The binder, a nanobody, covers a surface of helices, strands and loops on a PadR family transcriptional regulator from unclassified Theionarchaea. Arginines and lysines lie there among tyrosines, beside a nonpolar stretch of isoleucine, proline and alanine. All structures and binding effects described here are computed, not measured.

Target sequence: MRNEETGGDPKFEKNLISGIISLILLAITEKSKEPLYGYRIWKEMEARENGKVSLKQGTIYPVLRTLQKEGLLESEIRASESGPARKYYWITAKGKGTLKIWKESWYNTRDFVESILGGETHE

Starting nanobody: QVQLVESGGGSVQAGGSLRLSCAASGNTDDIQTMGWFRQGPGKEREGVASILLDDGYTYYTDSVKGRFTISQDNAKNTIYLQMNSLKPEDTAMYFCAGLPEEMVASLRASDYDYWGRGTQVTVSS

Predicted structure:
Amino acid sequence: MRNEETGGDPKFEKNLISGIISLILLAITEKSKEPLYGYRIWKEMEARENGKVSLKQGTIYPVLRTLQKEGLLESEIRASESGPARKYYWITAKGKGTLKIWKESWYNTRDFVESILGGETHE
Amino acid sequence: QVQLVESGGGSVQAGGSLRLSCAASGNTDDIQTMGWFRQGPGKEREGVASILLDDGYTYYTDSVKGRFTISQDNAKNTIYLQMNSLKPEDTAMYFCAGLPEEMVASLRASDYDYWGRGTQVTVSS
């Protein structure tokens, strides 16, 4: 097991991503052409991490269920042709509107953080 | 890490009832679906019932449908198997199992990552 060889601060990085995980998951569902089950959503997120931040698969399910409970996602149990049925998620109209607002909040937060950090040289 | 511990097994006359419990502890966020399996003497382990923990959606193998009920507690750390109208062919070691995906109707043992040690159920005629 050699999964934490990045040289950074994994605890800090995990905390940072965890603070925006709802935005990430909602955005993944919005970009998808079809409903996704949780493992596929997690694989989409994992593929974009490039090994820098690793969240456990189990971390996403409480977040997905909260997004559903808030009406930002809908879900349905659907049969698979080759296996057991799974719970699939897709973004709602409310979810799309919320995502637009959250994106603006993210961009404003990003700009604020950069304004504080901007006098330092990143090595 | 996840630990699953079964209890409630024992001996009972045909027609009787038993209630099995399985308590999950440790990193339970890694479990989204739980199920009961059983293995009789000289037989392959077979699925009995499964439950999707958050939704409460259940599935049963045909031979126990109408007689067995899988359920969960409010905290969703414990599942139960209420076994009514027991038959000698229900005699088996019963195992609790868990898997990290929201998979419904999964009664294939190969889908499950976490396993308990089992509890014996013996039904005499």
């Amino acid at each position: 097991m050699r999964n934490e060889e990045t040289g950074g601060d994994p605890k800090f990085e995990k905390n940072l991503i965890s603070g925006i995980i709802s935005l990430i998951l909602l955005a993944i569902t919005e970009k998808s052409k079809e409903p996704l089950y949780g493992y596929r959503i997690w694989k989409e997120m994992e593929a974009r991490e490039n090994g820098k931040v690793s969240l456990k698969q189990g971390t996403i399910y409480p977040v997905l269920r909260t997004l559903q409970k808030e009406g930002l996602l809908e879900s349905e149990i659907r049969a698979s042709e080759s296996g057991p049925a799974r719970k699939y998620y897709w973004i709602t109209a409310k979810g799309k509107g919320t995502l637009k607002i959250w994106k603006e909040s993210w961009y404003n937060t990003r700009d604020f953080v950069e304004s504080i950090l901007g006098g330092e040289t990143h090595e | 890490q996840v630990q699953l511990v079964e209890s409630g097994g024992g001996s009972v006359q045909a027609g009787g009832s038993l209630r099995l419990s399985c308590a999950a502890s440790g990193n339970t966020d890694d479990i989204q679906t739980m199920g009961w399996f059983r293995q009789g003497p000289g037989k392959e382990r077979e699925g009995v019932a499964s439950i999707l923990l958050d939704d409460g959606y259940t599935y049963y193998t045909d031979s126990v449908k109408g007689r067995f009920t899988i359920s969960q507690d409010n905290a969703k750390n414990t599942i139960y198997l209420q076994m009514n109208s027991l038959k000698p062919e229900d005699t088996a070691m019963y195992f609790c199992a868990g898997l990290p995906e929201e998979m419904v109707a999964s009664l294939r043992a190969s889908d499950y990552d976490y396993w308990g040690r089992g509890t014996q159920v013996t039904v005499s005629s």

Numbering is sequential along each chain rather than by an antibody scheme. Each variant mutates the baseline, the best nanobody so far.

## Variant 1

The mutations are D29->L, D54->E, P100->L and E102->K. Binder D54 and E102 form salt bridges with target R65, and E102 also meets target Y61, K87 and Y89; D29 and P100 only graze the surface. Predicted binding is far weaker, with no reliable pose. A lysine facing R65 plausibly turns attraction into repulsion.

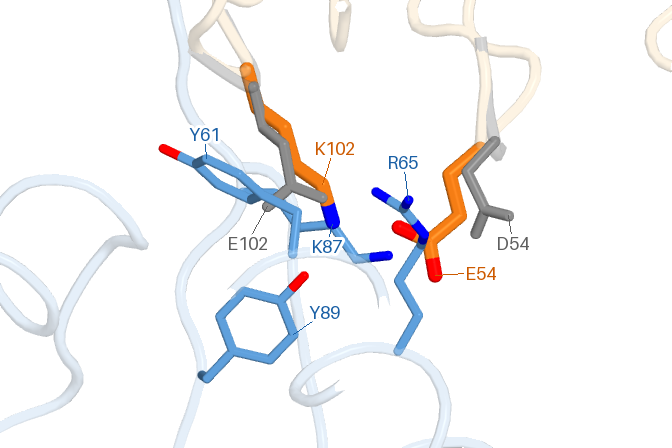
E102->K and D54->E overlaid on the baseline pose, with old side chains gray, new ones orange and target Y61, R65, K87 and Y89 blue. Only one of the repeated predictions is pictured each time, with dashes for its possible hydrogen bonds; the discussion ignores those that don't recur across predictions.

## Variant 2

D55->P and E101->K replace the salt-bridge partners of target K87 and R86, while L52->F and P100->R alter marginal contacts. The variant scores far below the baseline and cannot be placed with confidence. Losing two acids while adding two bases probably suits this basic surface poorly.

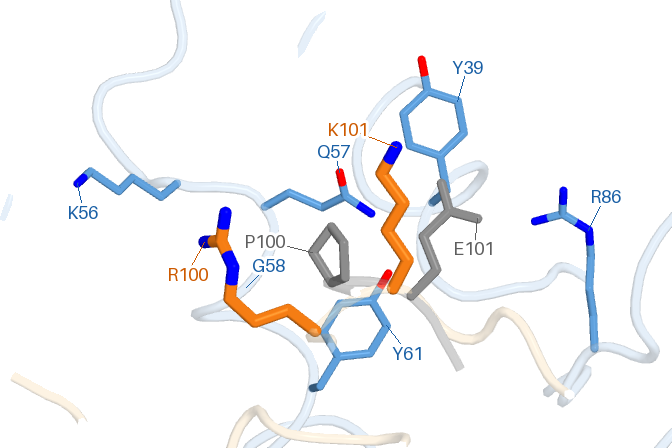
E101->K and P100->R near target Y39, Q57, Y61 and R86.

## Variant 3

D55->S, P100->D, E101->Q and V104->I come together. Besides the bridges from D55 and E101, the old contacts include binder V104 against target I77 and A85. Predicted binding is weaker. S55 loses target K87, Q101 holds R86 by a hydrogen bond instead, and I104 keeps A85 but loses I77. Weaker charge pairing and poorer packing may both contribute.

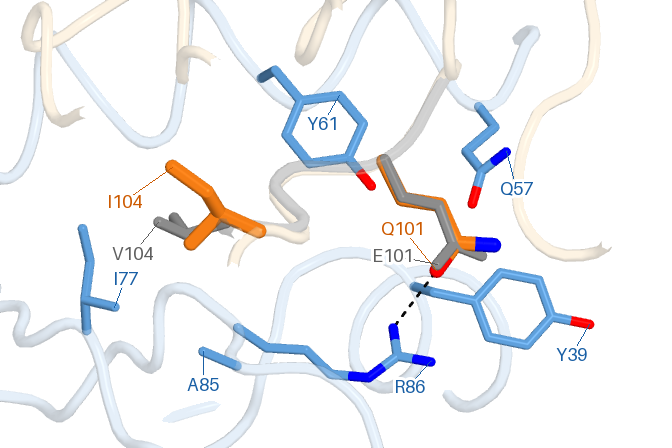
E101->Q and V104->I with target Y39, I77, A85 and R86.

## Variant 4

This variant combines L52->F, Y57->W, E101->T and R108->K. Binder Y57 rests on target I77, and E101 on target Y39 while pairing with R86; the other two touch lightly. It falls far below the baseline, leaving no dependable pose. Threonine cannot form the salt bridge, and larger rings may crowd I77.

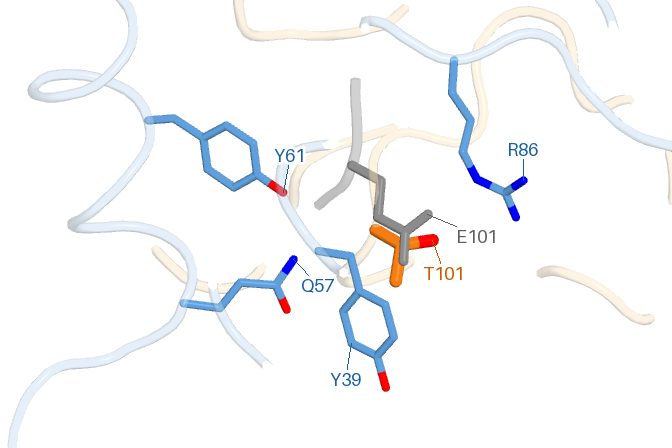
E101->T beside target Y39, Y61 and R86.

## Variant 5

D54->Q and E102->Y change both acids paired with target R65, V104->N changes the residue against target I77, and N27->D alters the rim. Predicted binding is much weaker and the pose uncertain. Likely costs are an uncompensated arginine and a polar amide on a nonpolar patch.

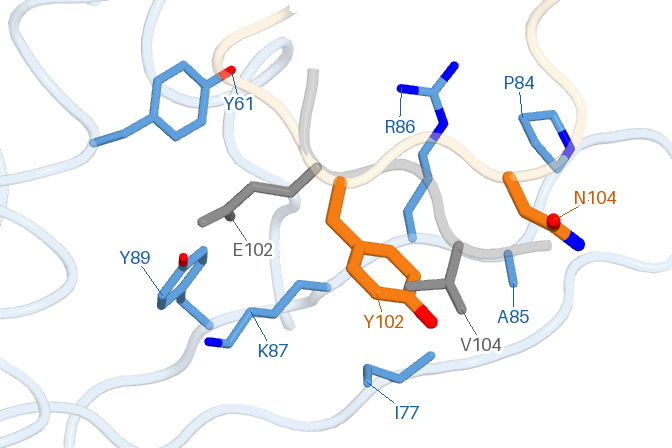
E102->Y and V104->N among target Y61, I77, A85, K87 and Y89.

## Variant 6

D54->N, D55->R, E101->Y and E102->S replace the acids that pair with target R65, K87 and R86. The result scores far below the baseline. No convincing complex emerges, as might be expected when charge complementarity is removed so broadly.

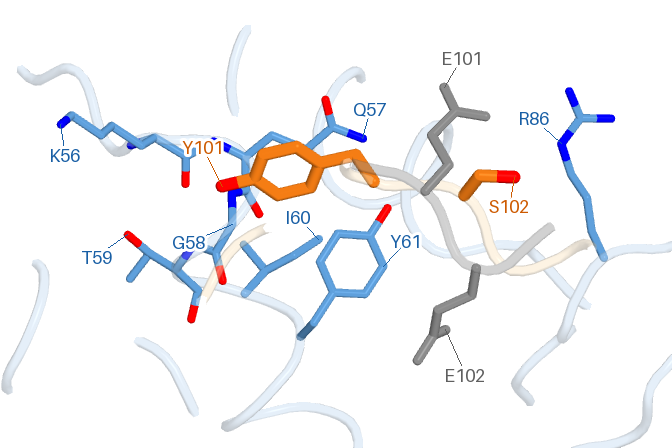
E101->Y and E102->S superposed on the baseline pose, near target Q57, Y61 and R86.

## Variant 7

Y57->I replaces the ring lying on target I77, while D29->S, L52->R and D111->F alter faint contacts with target G58, I77 and P84. Predicted binding is far weaker, without a trustworthy pose. Losing the ring or putting a charge beside I77 could be responsible, as could the reduced negative charge.

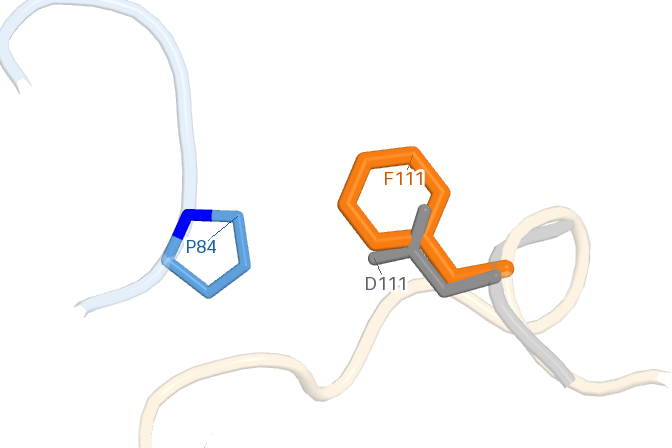
D111->F overlaid on the baseline pose beside target P84.

## Variant 8

The mutations are D54->S, G56->R, P100->S and S106->A. Binder D54 bridges to target R65, P100 brushes target Q57 and Y61, and S106 lies against target P84; G56 has no stable partner. The variant scores above the baseline and replaces it, carrying all four mutations forward.

S54 still lies against R65 without the salt bridge, S100 remains marginal, and R56 and A106 make no lasting contact. The bridge from position 54 is thus dispensable here, but the contacts do not explain the gain.

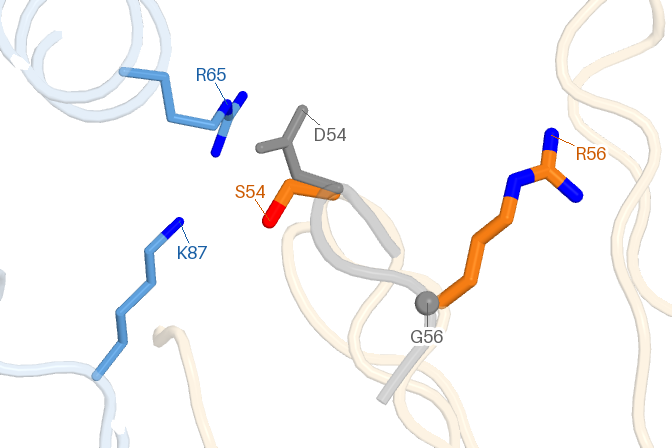
D54->S and G56->R with target R65 and K87.

## Variant 9

E101->D shortens the acid that meets target Y39 and R86, and N27->H, L52->V and S100->I change glancing contacts. Predicted binding is far weaker than for the new baseline, and the pose is unresolved. A shorter acid beside a branched isoleucine may fit the CDR3 loop poorly.

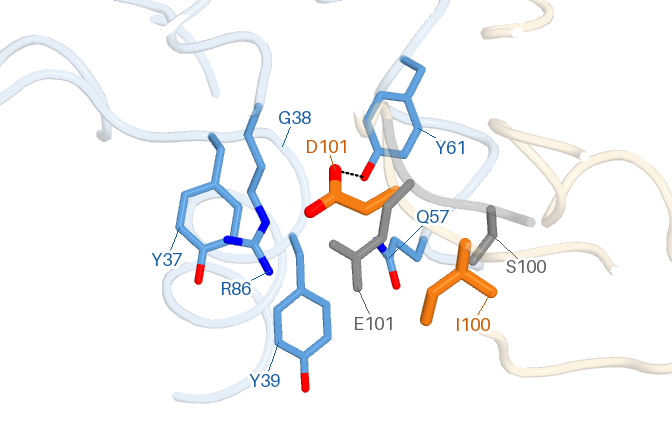
E101->D and S100->I near target Y39, Q57, Y61 and R86.

## Variant 10

E101->N and E102->R replace the partners of target R86 and R65, alongside D30->Y and S100->Y at lightly touching positions. This combination scores far below the baseline, with no credible placement. Losing both bridges and bringing an arginine toward R65 is a likely cause.

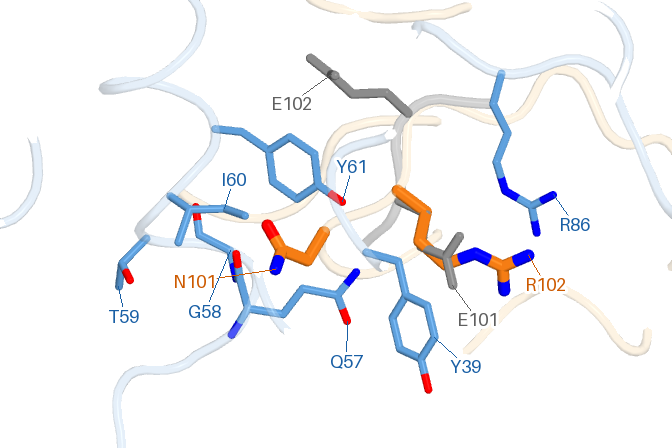
E102->R and E101->N laid onto the baseline pose, with target Y39, Y61 and R86.

## Variant 11

N27->D, D29->G and D30->Y alter CDR1 where it skims target K56 and G58, and E101->D alters the contact with target Y39 and R86. Predicted binding is weaker. Y30 now lies against K56 and G58, while D101 keeps the R86 bridge and hydrogen bonds to target Y61 but leaves Y39. This suggests that glutamate's length matters as well as its charge.

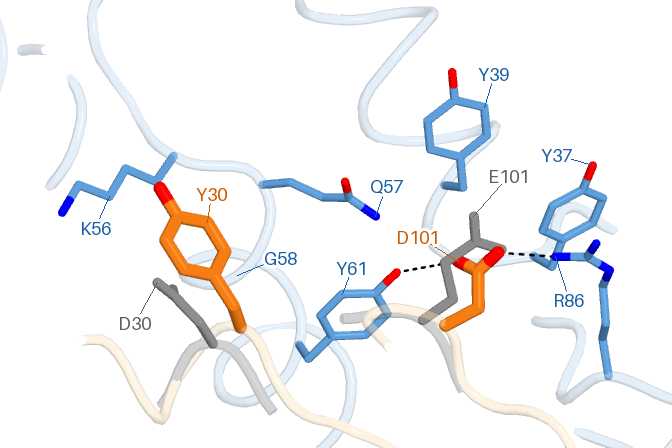
E101->D and D30->Y with target Y39, K56, G58, Y61 and R86.

## Variant 12

Q32->G and V104->E accompany the peripheral N27->K and S100->A. Binder Q32 sits on target Y61 and hydrogen bonds to R65, and V104 covers target I77 and A85. The variant scores far below the baseline and has no reliable pose. Glycine removes the Q32 side chain, and a charge is probably costly to bury against I77.

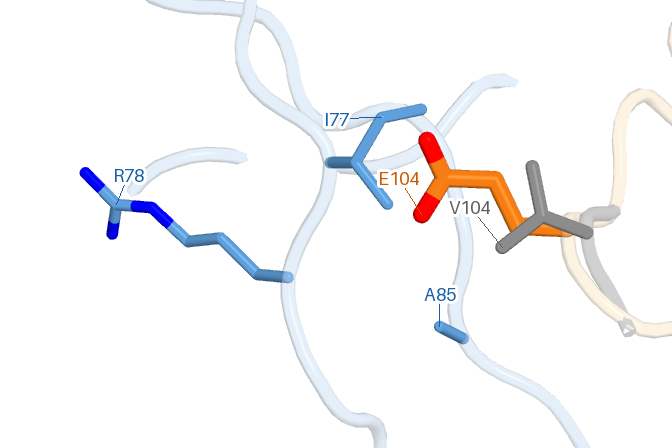
V104->E superposed on the baseline pose near target I77, R78 and A85.

## Variant 13

Here the mutations are D30->E, S54->D, E101->R and D111->E. Binder S54 touches target R65 and E101 pairs with target R86, while D30 and D111 have little or no contact. Predicted binding is weaker. D54 regains its bridge, but R101 leaves target Y39 and R86 for Q57 and Y61. Binder E102 switches its bridge from R65 to target K87, losing its backbone bond and packing there. The reversed charge may unsettle the neighbouring network.

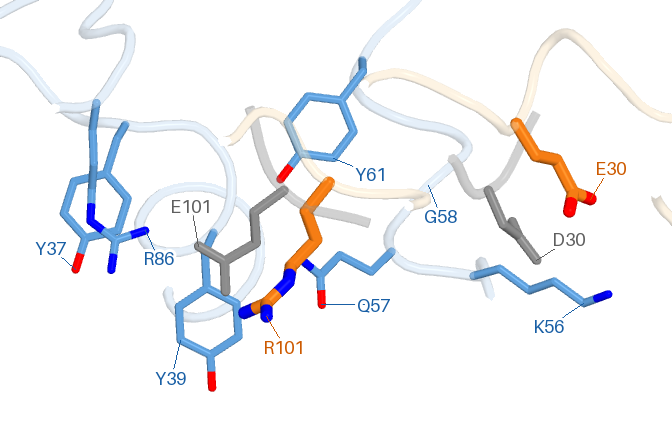
E101->R and D30->E near target Y39, K56, Q57, Y61 and R86.

## Variant 14

S54->D and A106->S restore starting residues, while E101->D and E102->D shorten the acids reaching target R86 and R65. The design scores far below the baseline, its pose undetermined. Negative charge alone seems insufficient, perhaps because the carboxylates need glutamate's reach.

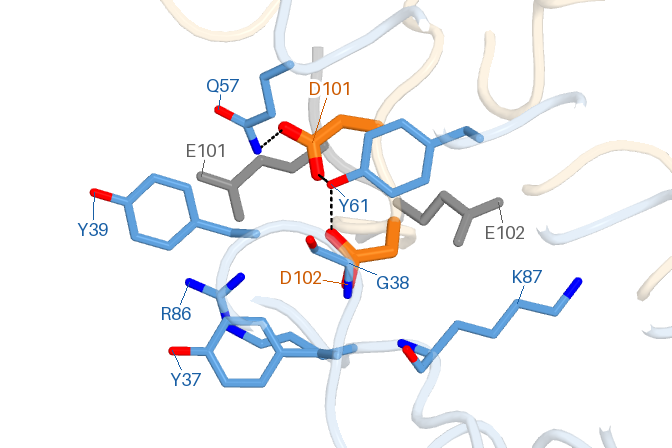
E102->D and E101->D with target Y39, Y61, R86 and K87.

## Variant 15

D30->S, L99->A, M103->L and A105->G come together. Binder M103 rests on target P84 and R86, D30 grazes target K56 and G58, and the others lack steady partners. Predicted binding is stronger, and all four mutations enter the baseline.

L103 keeps methionine's contacts, G105 brushes P84, and binder A106 and D111 now settle against that proline, although E102 loses its backbone bond to target K87. Smaller side chains may let CDR3 close around P84, but no single mutation can be credited.

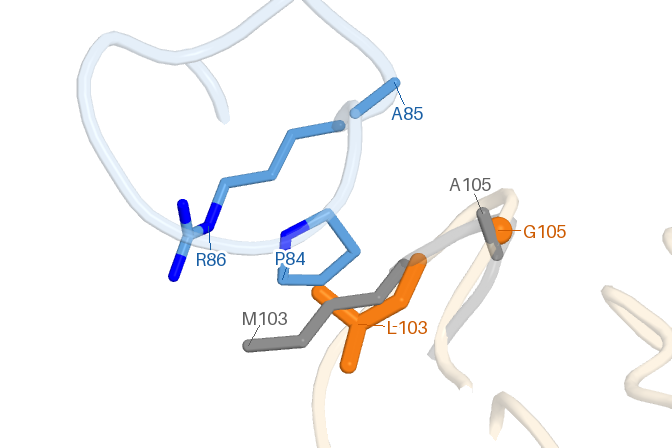
M103->L and A105->G beside target P84, A85 and R86.

## Variant 16

The mutations are Y57->F, E101->P, L103->F and R108->G. The first three sites meet target I77, Y39 with R86, and P84 with R86, respectively; binder R108 skims target G83 and P84. The variant scores below the baseline. Both phenylalanines preserve the earlier contacts, but G108 loses touch and P101 gives up Y39 and the salt bridge, probably the main cost.

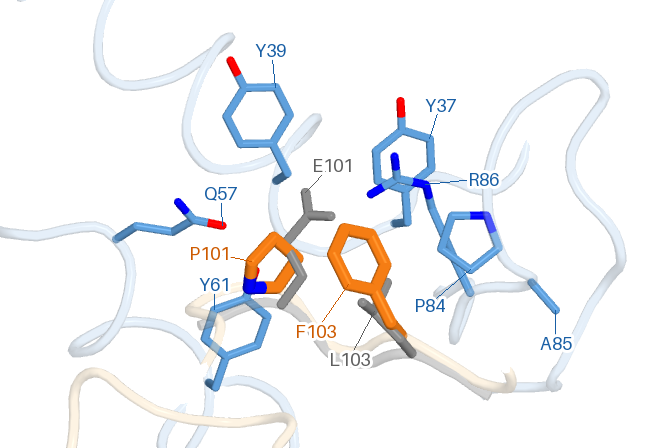
E101->P and L103->F with target Y39, P84 and R86.

## Variant 17

S100->I, E102->I, L103->G and V104->L rewrite the CDR3 segment that spans target Y61, R65, P84 and I77. Predicted binding is much weaker, and no pose is convincing. Isoleucine cannot supply the polar side-chain bonds of E102, nor glycine the packing of L103, and either loss could account for the drop.

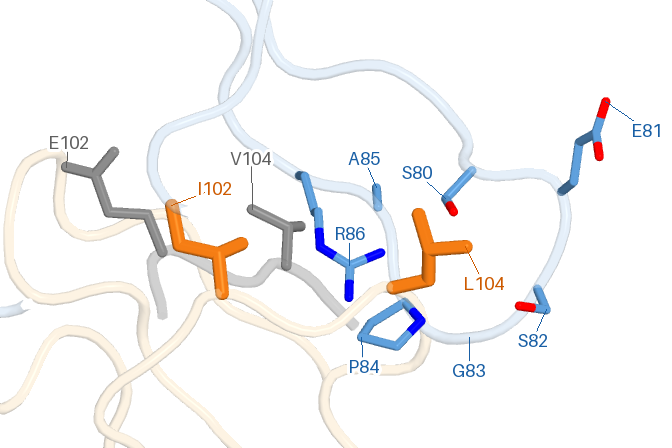
E102->I and V104->L overlaid on the baseline pose, near target P84, A85 and R86.

## Variant 18

Y57->R and D111->L replace residues lying against target I77 and P84, and L52->I and R108->K change lighter contacts nearby. The variant lands far below the baseline, without a dependable pose. Arginine may cover I77 poorly, and the added net positive charge may oppose the basic surface.

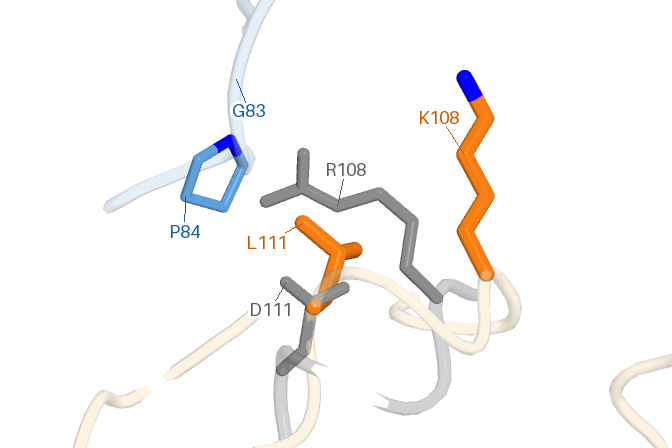
D111->L and R108->K beside target G83 and P84.

## What the predictions favor

The best design is variant 15, which scores far above the start and has a confidently predicted interface. It carries D30->S, D54->S, G56->R, L99->A, P100->S, M103->L, A105->G and S106->A.

Final nanobody: QVQLVESGGGSVQAGGSLRLSCAASGNTDSIQTMGWFRQGPGKEREGVASILLSDRYTYYTDSVKGRFTISQDNAKNTIYLQMNSLKPEDTAMYFCAGASEELVGALRASDYDYWGRGTQVTVSS

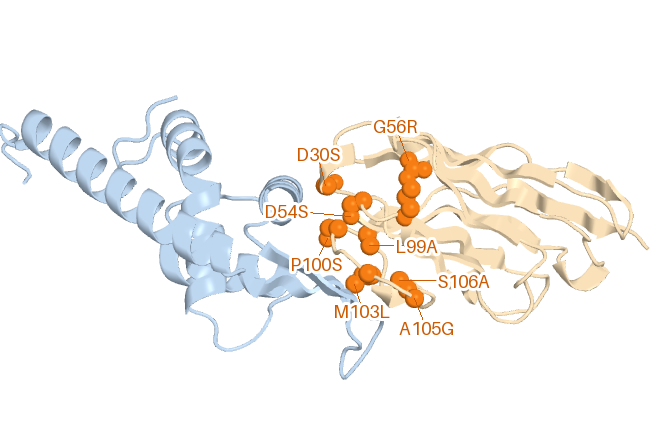
The final complex, with the target pale blue, the binder pale orange and side chains that differ from the start as orange spheres.

Because mutations always come in groups, preferences at single positions are inferences. The predictions favor glutamates at binder positions 101 and 102, long enough to lie against target tyrosines while pairing with R86 and R65; every variant that changes either scores below its baseline. Binder D55 adds a salt bridge to target K87, and Q32 a hydrogen bond to R65, whereas position 54 can be a neutral serine.

On the nonpolar side, the favored binder sets an aromatic ring at 57 and a compact valine at 104 against target I77, with the valine's backbone bonded to A85. Binder L103, A106 and D111 gather around target P84, accompanied by small residues at 99, 100 and 105. The changes to avoid are shortening, neutralizing or reversing the two glutamates, placing charged or strongly polar side chains against I77, and adding bulk at binder position 100.